The target is a YokE-like PH domain-containing protein.

Target sequence: MGQFRKISSEELFPTEQLGPEIEGTVLFPTPNGMSELQGAYIATSERLFMNVDMGERVYERVVGMHEINGVASEEDTLTITFDIGPIKMVNLNIEDLRVFTDFLQSYIK

Starting nanobody (both chains are numbered sequentially, with no antibody scheme): QVQLVETGGGLVQPGGSLRLSCTASGFTFSDYIMTWYRQAPGKQRELVAVIFPDGTTTNYTDSVRGRFTISRDNTKNMVYLQMNSLKPEDTAVYYCNVFPSTSWGQGTQVTVSS

Predicted structure:
Amino acid sequence: MGQFRKISSEELFPTEQLGPEIEGTVLFPTPNGMSELQGAYIATSERLFMNVDMGERVYERVVGMHEINGVASEEDTLTITFDIGPIKMVNLNIEDLRVFTDFLQSYIK
Amino acid sequence: QVQLVETGGGLVQPGGSLRLSCTASGFTFSDYIMTWYRQAPGKQRELVAVIFPDGTTTNYTDSVRGRFTISRDNTKNMVYLQMNSLKPEDTAVYYCNVFPSTSWGQGTQVTVSS
């Protein structure tokens, strides 16, 4: 139900460039187990903004590109791997997935 | 690496209380969602409670709502589960975890029996 936020230019570091966004379904912990919620990720040249719509609020986590160990795509699925574990987003538009994956790969290496 | 150590389980009579503790290390604790799960013999592990980094956003499975309270102390890297009005069906091994890790600790046994 919530609306995913946009990133304003005032939030960017001086050399940071805004990149692509992608929306899809995220598996997220809820009282009934892992549930499918709508999520939206925004990448920049330096950070990844990960948002999950929990209904009454949007949960946001922001990480630096250096915290991402890997990124992969398969069919309509994006997998981003961190030290703590992988996060998946599914039901993605294939063209958006390719653009998003290519962008992440150019900055996490 | 993620390390999670659960303590505080035990044998208790129906209607009793227990407080479980979880010590976490290997990650920046204050940034992450913490969870409690339980697994009864022959059953699948089920999510019991969730607490967000802010320490105030929580949720519970229906069978424990109003009886269990999840909390966290970001300065000590601890998450807790206060369990009141315990019932025999709460008997299980209880595990804490950090989303999205799939690494589990040893858990702590809770047995509710007359």

All structures and binding effects here are model predictions, so experiments could show something different.

## Candidate 1

In which direction does F52->Y, in the binder's CDR2, push binding?

Prediction: Downward. In the starting design, our first baseline, F52 lies against target M54 and Y59. Tyrosine keeps M54 but trades Y59 for target F28. Its hydroxyl finds no hydrogen bond, which suggests that this largely nonpolar patch offers little in return for accommodating a polar group.

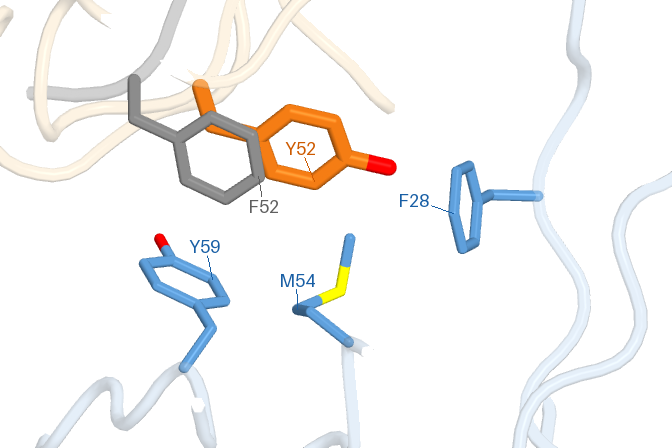
F52->Y beside target F28, M54 and Y59, with the old side chain in gray, the new one in orange and target residues in blue. The close-ups each come from a single predicted structure, whose polar contacts are dashed; a bond that most other predictions lack is treated as absent in the text.

## Candidate 2

Does the variant with F52->Y, F99->W and P100->T hold the target more tightly?

Prediction: Seemingly not; its grip loosens greatly. In the baseline's CDR3, F99 rests on target F28, P29 and M34, while P100 covers target I84 through I87. The variant cannot be placed reliably. Extra bulk at 99 and the loss of proline's rigidity may compound the cost of Y52.

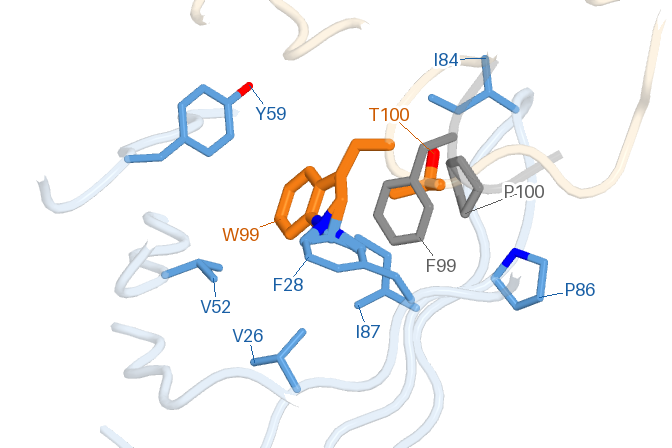
F99->W and P100->T near target F28, Y59, I84, P86 and I87.

## Candidate 3

If we swap in I33->F and P53->E, does the binder hold the target any differently?

Prediction: Yes, it loses some hold. In CDR1, F33 meets the same target residues as I33: F28, P29 and Y59. In CDR2, P53 only grazes target Y59, whereas E53 lies against it and forms a hydrogen bond. These contacts do not explain the decline, though an unpaired charge on E53 could be costly.

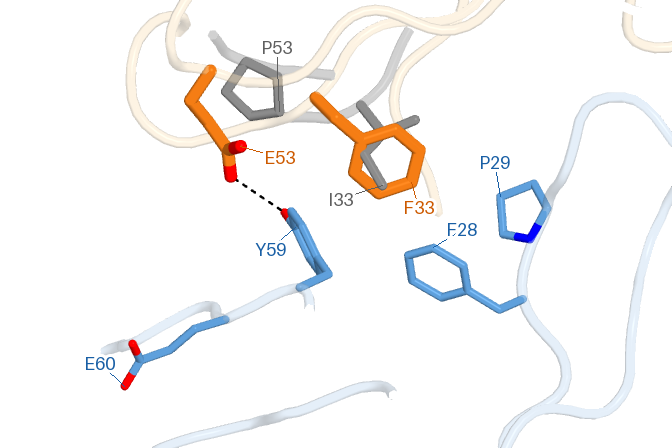
I33->F and P53->E near target F28, P29 and Y59.

## Candidate 4

Does the binder bind better with V50->Y, F52->V and S101->A?

Prediction: No, worse. In the baseline, V50 sits on target P29, F52 on target M54 and Y59, and S101 just reaches target I84. The variant's pose is uncertain. Crowding at 50 or a gap at 52 is plausible, but neither is tested alone.

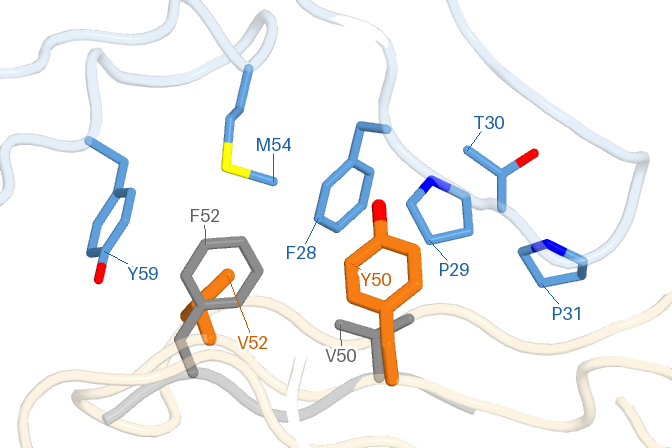
V50->Y and F52->V near target F28, P29, M54 and Y59.

## Candidate 5

Good or bad for binding: D31->Y, Y32->R and V50->F?

Prediction: Bad. The baseline's Y32 hydrogen-bonds to target R61 and lies against R61 and I84, while D31 only brushes target Y59. No dependable pose emerges for the variant. Arginine at 32 might be repelled by target R61, and a ring at 50 might again crowd target P29.

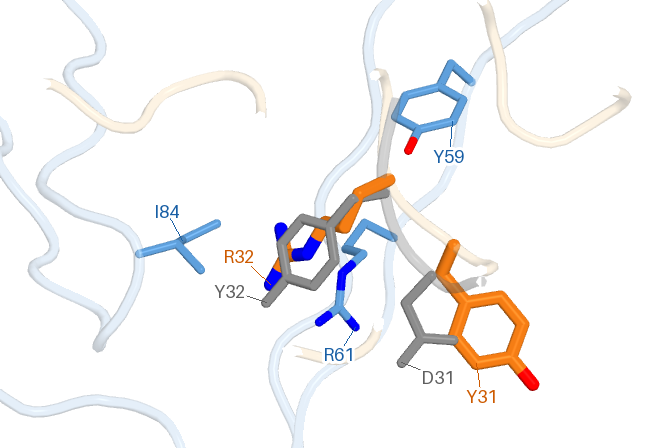
Y32->R and D31->Y near target Y59, R61 and I84.

## Candidate 6

Do F27->T, T35->I and S101->Y weaken the interaction?

Prediction: Yes, they weaken it. The binder's F27 rests on target I84 and T35 grazes target P29, but neither replacement keeps a consistent contact. Y101 reaches target F82 and I84, yet the pose shifts and binder P100 leaves target I84 and P86. The new ring apparently cannot repay the packing lost around it.

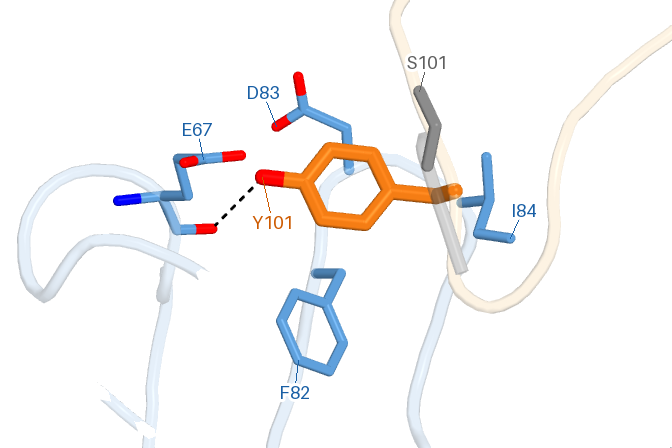
S101->Y near target F82, D83 and I84, with the old binder laid onto the new pose.

## Candidate 7

Which way does P53->L push binding?

Prediction: Downward. The binder's P53 hardly meets target Y59, and the leucine variant has no trustworthy pose, so contacts give no explanation. Proline may help shape CDR2, or a bulky nonpolar side chain may fit poorly here.

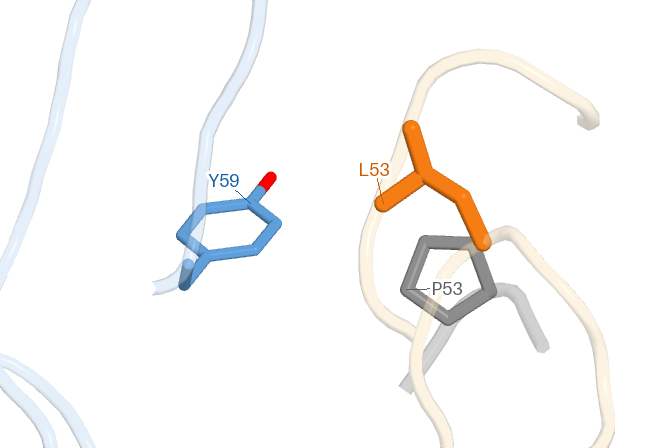
P53->L beside target Y59.

## Candidate 8

Does the variant with Y32->F, P53->M and T57->D grip the target more tightly?

Prediction: Seemingly not; its grip loosens. Phenylalanine lacks the hydroxyl that lets binder Y32 hydrogen-bond to target R61, and methionine again puts nonpolar bulk at 53. Aspartate replaces a threonine that hydrogen-bonds to target R57. It could pair with that arginine in principle, but the pose is too uncertain to tell.

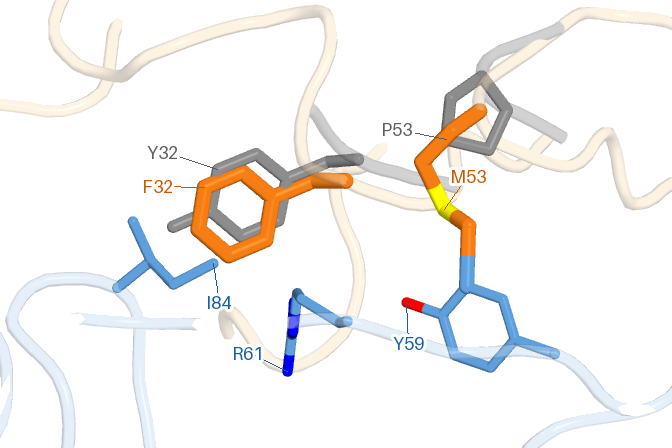
Y32->F and P53->M near target Y59, R61 and I84.

## Candidate 9

If we swap in Y32->W, does the binder hold the target any differently?

Prediction: Yes, it holds on much better. Tryptophan gives up tyrosine's hydrogen bond to target R61 but still lies against R61 and I84, and it extends to target F82 and I87. The larger ring probably fills this hydrophobic patch more completely. The gain comes even though binder I33 and F52 leave target Y59 and binder D31 ends up near the like-charged target E67. This candidate becomes the baseline.

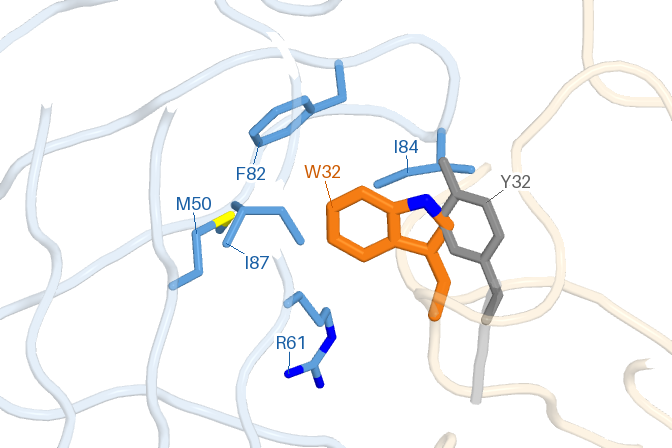
Y32->W among target M50, R61, F82, I84 and I87.

## Candidate 10

Does the binder bind better with I33->F, P53->E and N59->I?

Prediction: Yes, better. F33 adds target P29 to the F28 contact that I33 makes in this baseline. E53 hydrogen-bonds to target Y59 and forms a salt bridge with target R61. In CDR2, I59 covers target T30 and P31, where asparagine meets only P31. Elsewhere, binder D54 loses a salt bridge with target R57.

The substitutions at 33 and 53 fare poorly in candidate 3, which lacks W32, I59 and the bridge to R61. Their value may depend on their surroundings, or I59 may outweigh their cost. All three join the baseline.

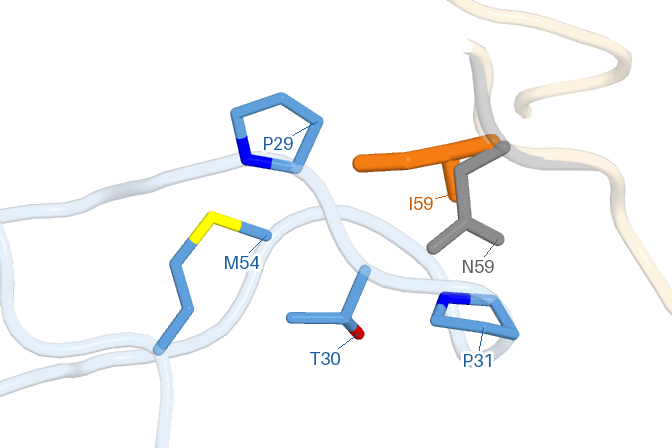
N59->I near target P29, T30 and P31, with the old binder laid onto the new pose.

## Candidate 11

Good or bad for binding: I59->S and S101->M?

Prediction: Very bad. Serine at 59 loses target T30 and scarcely reaches P31, while binder V50 leaves target P29 and binder E53 loses its salt bridge. M101 preserves the backbone hydrogen bond that S101 makes with target I84 in the baseline. Lost nonpolar packing at 59 is thus the likelier cause, though it is not isolated.

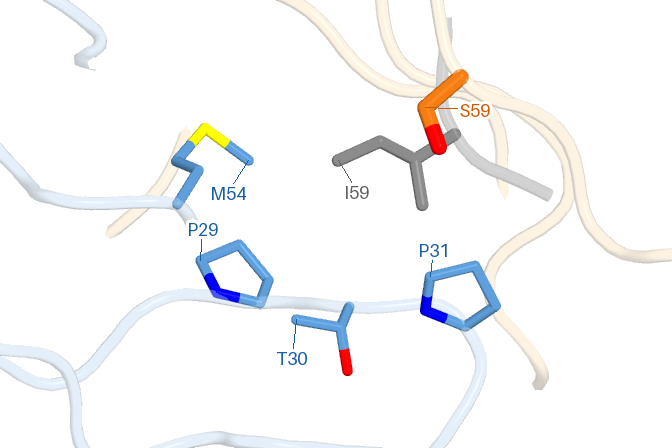
I59->S near target P29, T30 and P31.

## Candidate 12

Do D31->T and T57->E weaken the interaction?

Prediction: No, the interaction tightens. T31 gives up a backbone hydrogen bond to target R61 and makes only glancing contacts, but it removes a negative charge near target E67. E57 replaces threonine's hydrogen bond to target R57 with a salt bridge and packing. Binder F27 also reaches target D83, and binder T28 hydrogen-bonds to it. Better charge matching is a reasonable explanation, with each substitution's share unknown. Both enter the baseline.

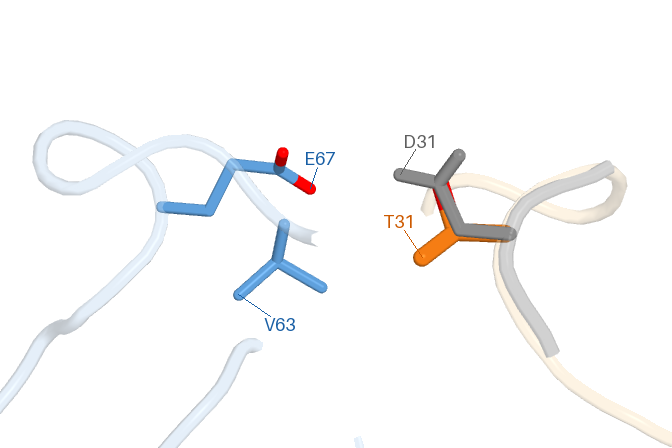
D31->T near target V63 and E67.

## Candidate 13

In which direction do F27->H and F52->G push binding?

Prediction: Sharply downward. The baseline's F27 lies against target D83 and I84, and its F52 against target F28, M54 and Y59. The variant settles into no reliable pose. Histidine is more polar and glycine has no side chain, so hydrophobic packing probably suffers on both sides of the interface.

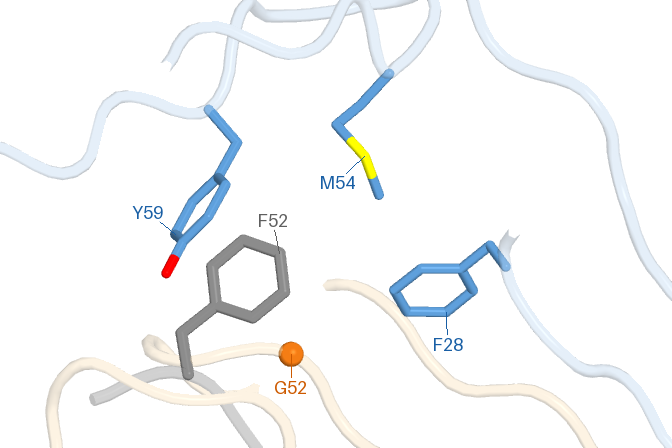
F52->G near target F28, M54 and Y59.

## Candidate 14

Does the variant with G26->A, I59->T and S101->D hold the target more tightly?

Prediction: Seemingly not; its grip loosens greatly. A26 loses glycine's faint contact with target D83. T59, like serine earlier, drops target T30 and only skims P31. D101 loses the backbone hydrogen bond to target I84 and brings a charge beside that nonpolar residue. The changes at 59 and 101 look the most costly.

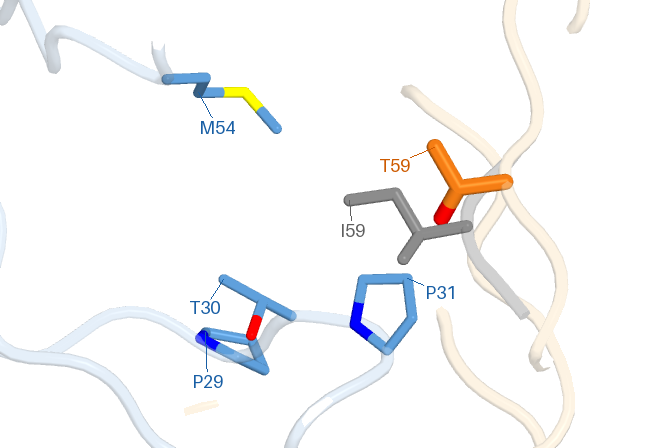
I59->T near target P29, T30 and P31.

## Candidate 15

If we swap in W32->Y, E57->T and I59->N, does the binder hold the target any differently?

Prediction: Yes, it loses a great deal of hold. All three positions revert to their starting residues. Y32 loses target F82 and I87, along with the hydrogen bond that W32 makes to target D83 in the baseline. T57 cannot form the salt bridge with target R57, and N59 loses target T30. The pose shifts, and binder F27 and T28 leave target D83. This supports the value of the three baseline residues as a group.

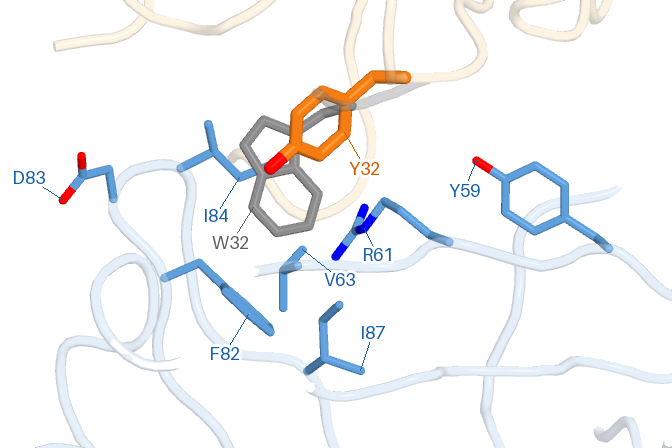
W32->Y near target R61, F82, D83, I84 and I87.

## Candidate 16

Does the binder bind better with E53->F and P100->F?

Prediction: No, much worse. Phenylalanine at 53 can reproduce neither the hydrogen bond to target Y59 nor the salt bridge with target R61. At 100, it replaces a compact proline fitted against target I84, P86 and I87. The variant's pose is uncertain, so crowding there remains a guess.

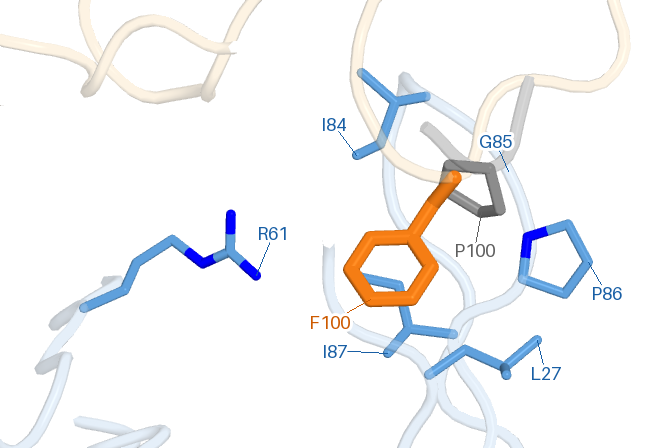
P100->F near target I84, G85, P86 and I87, with the variant laid onto the earlier design's pose.

## Candidate 17

Good or bad for binding: F33->D and F99->Y?

Prediction: Bad. D33 gains a hydrogen bond to target Y59 and a salt bridge with target R61, but gives up packing on target F28 and P29. Y99 meets target L27 and M34, just as F99 does in the baseline. Binder E53 already engages Y59 and R61, so another acid may add less than the lost ring supplies.

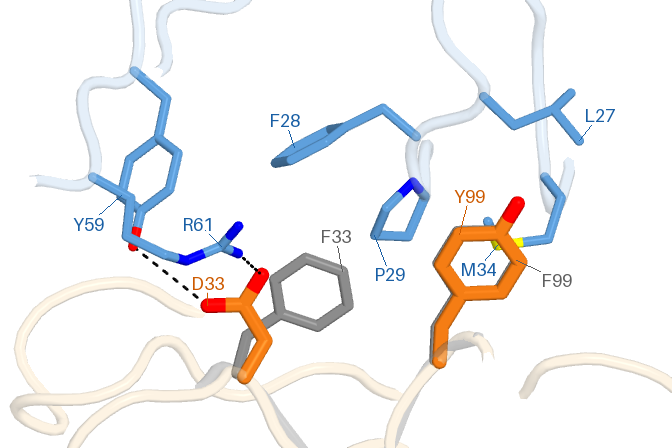
F33->D and F99->Y near target L27, F28, P29, M34, Y59 and R61.

## Candidate 18

Do G26->N, F27->L and I59->L weaken the interaction?

Prediction: Yes, they weaken it. N26, like glycine, only brushes target D83. L27 keeps target I84 but loses D83, and L59 keeps target T30 but loses P31. Both leucines are hydrophobic, which suggests that shape matters at these sites too.

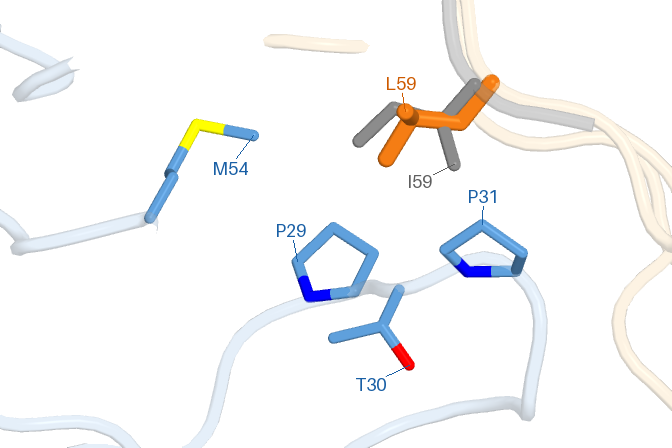
I59->L near target P29, T30 and P31.

## The resulting design

Candidate 12 is the best overall, with a confidently modelled interface and much stronger predicted binding than the start. It carries D31->T, Y32->W, I33->F, P53->E, T57->E and N59->I.

Final sequence: QVQLVETGGGLVQPGGSLRLSCTASGFTFSTWFMTWYRQAPGKQRELVAVIFEDGTETIYTDSVRGRFTISRDNTKNMVYLQMNSLKPEDTAVYYCNVFPSTSWGQGTQVTVSS

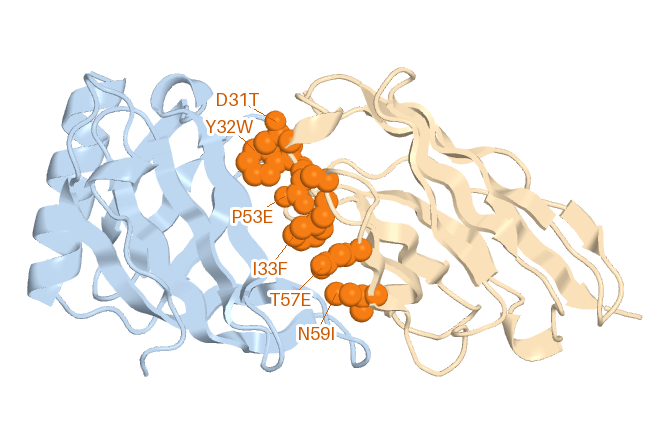
The whole final complex, with the target in pale blue, the binder in pale orange and side chains that differ from the start as orange spheres.

## What this target wants

The predictions favor close nonpolar packing on two target patches. Around target F82 through I87, they favor tryptophan at binder position 32, the only substitution shown to help on its own. It is supported by binder F27, V98 and P100, with hydrogen bonds from binder T28 and W32 to target D83 and from the S101 backbone to target I84. Across target L27 through P31 and nearby M34, M54 and Y59, they favor phenylalanine at binder positions 33, 52 and 99, a compact valine at 50 and isoleucine at 59.

Around that packing, the predictions favor matched charges: glutamate at binder 53 for target R61 and Y59, glutamate at binder 57 for target R57, and a neutral residue at binder 31 near target E67.

They disfavor tyrosine at binder 52 and leucine at 53, each tested alone. With less certainty, because the substitutions come in groups, they also disfavor small polar residues at binder 59, rings at 50, replacing F27 or P100, and trading the ring at 33 for a charge.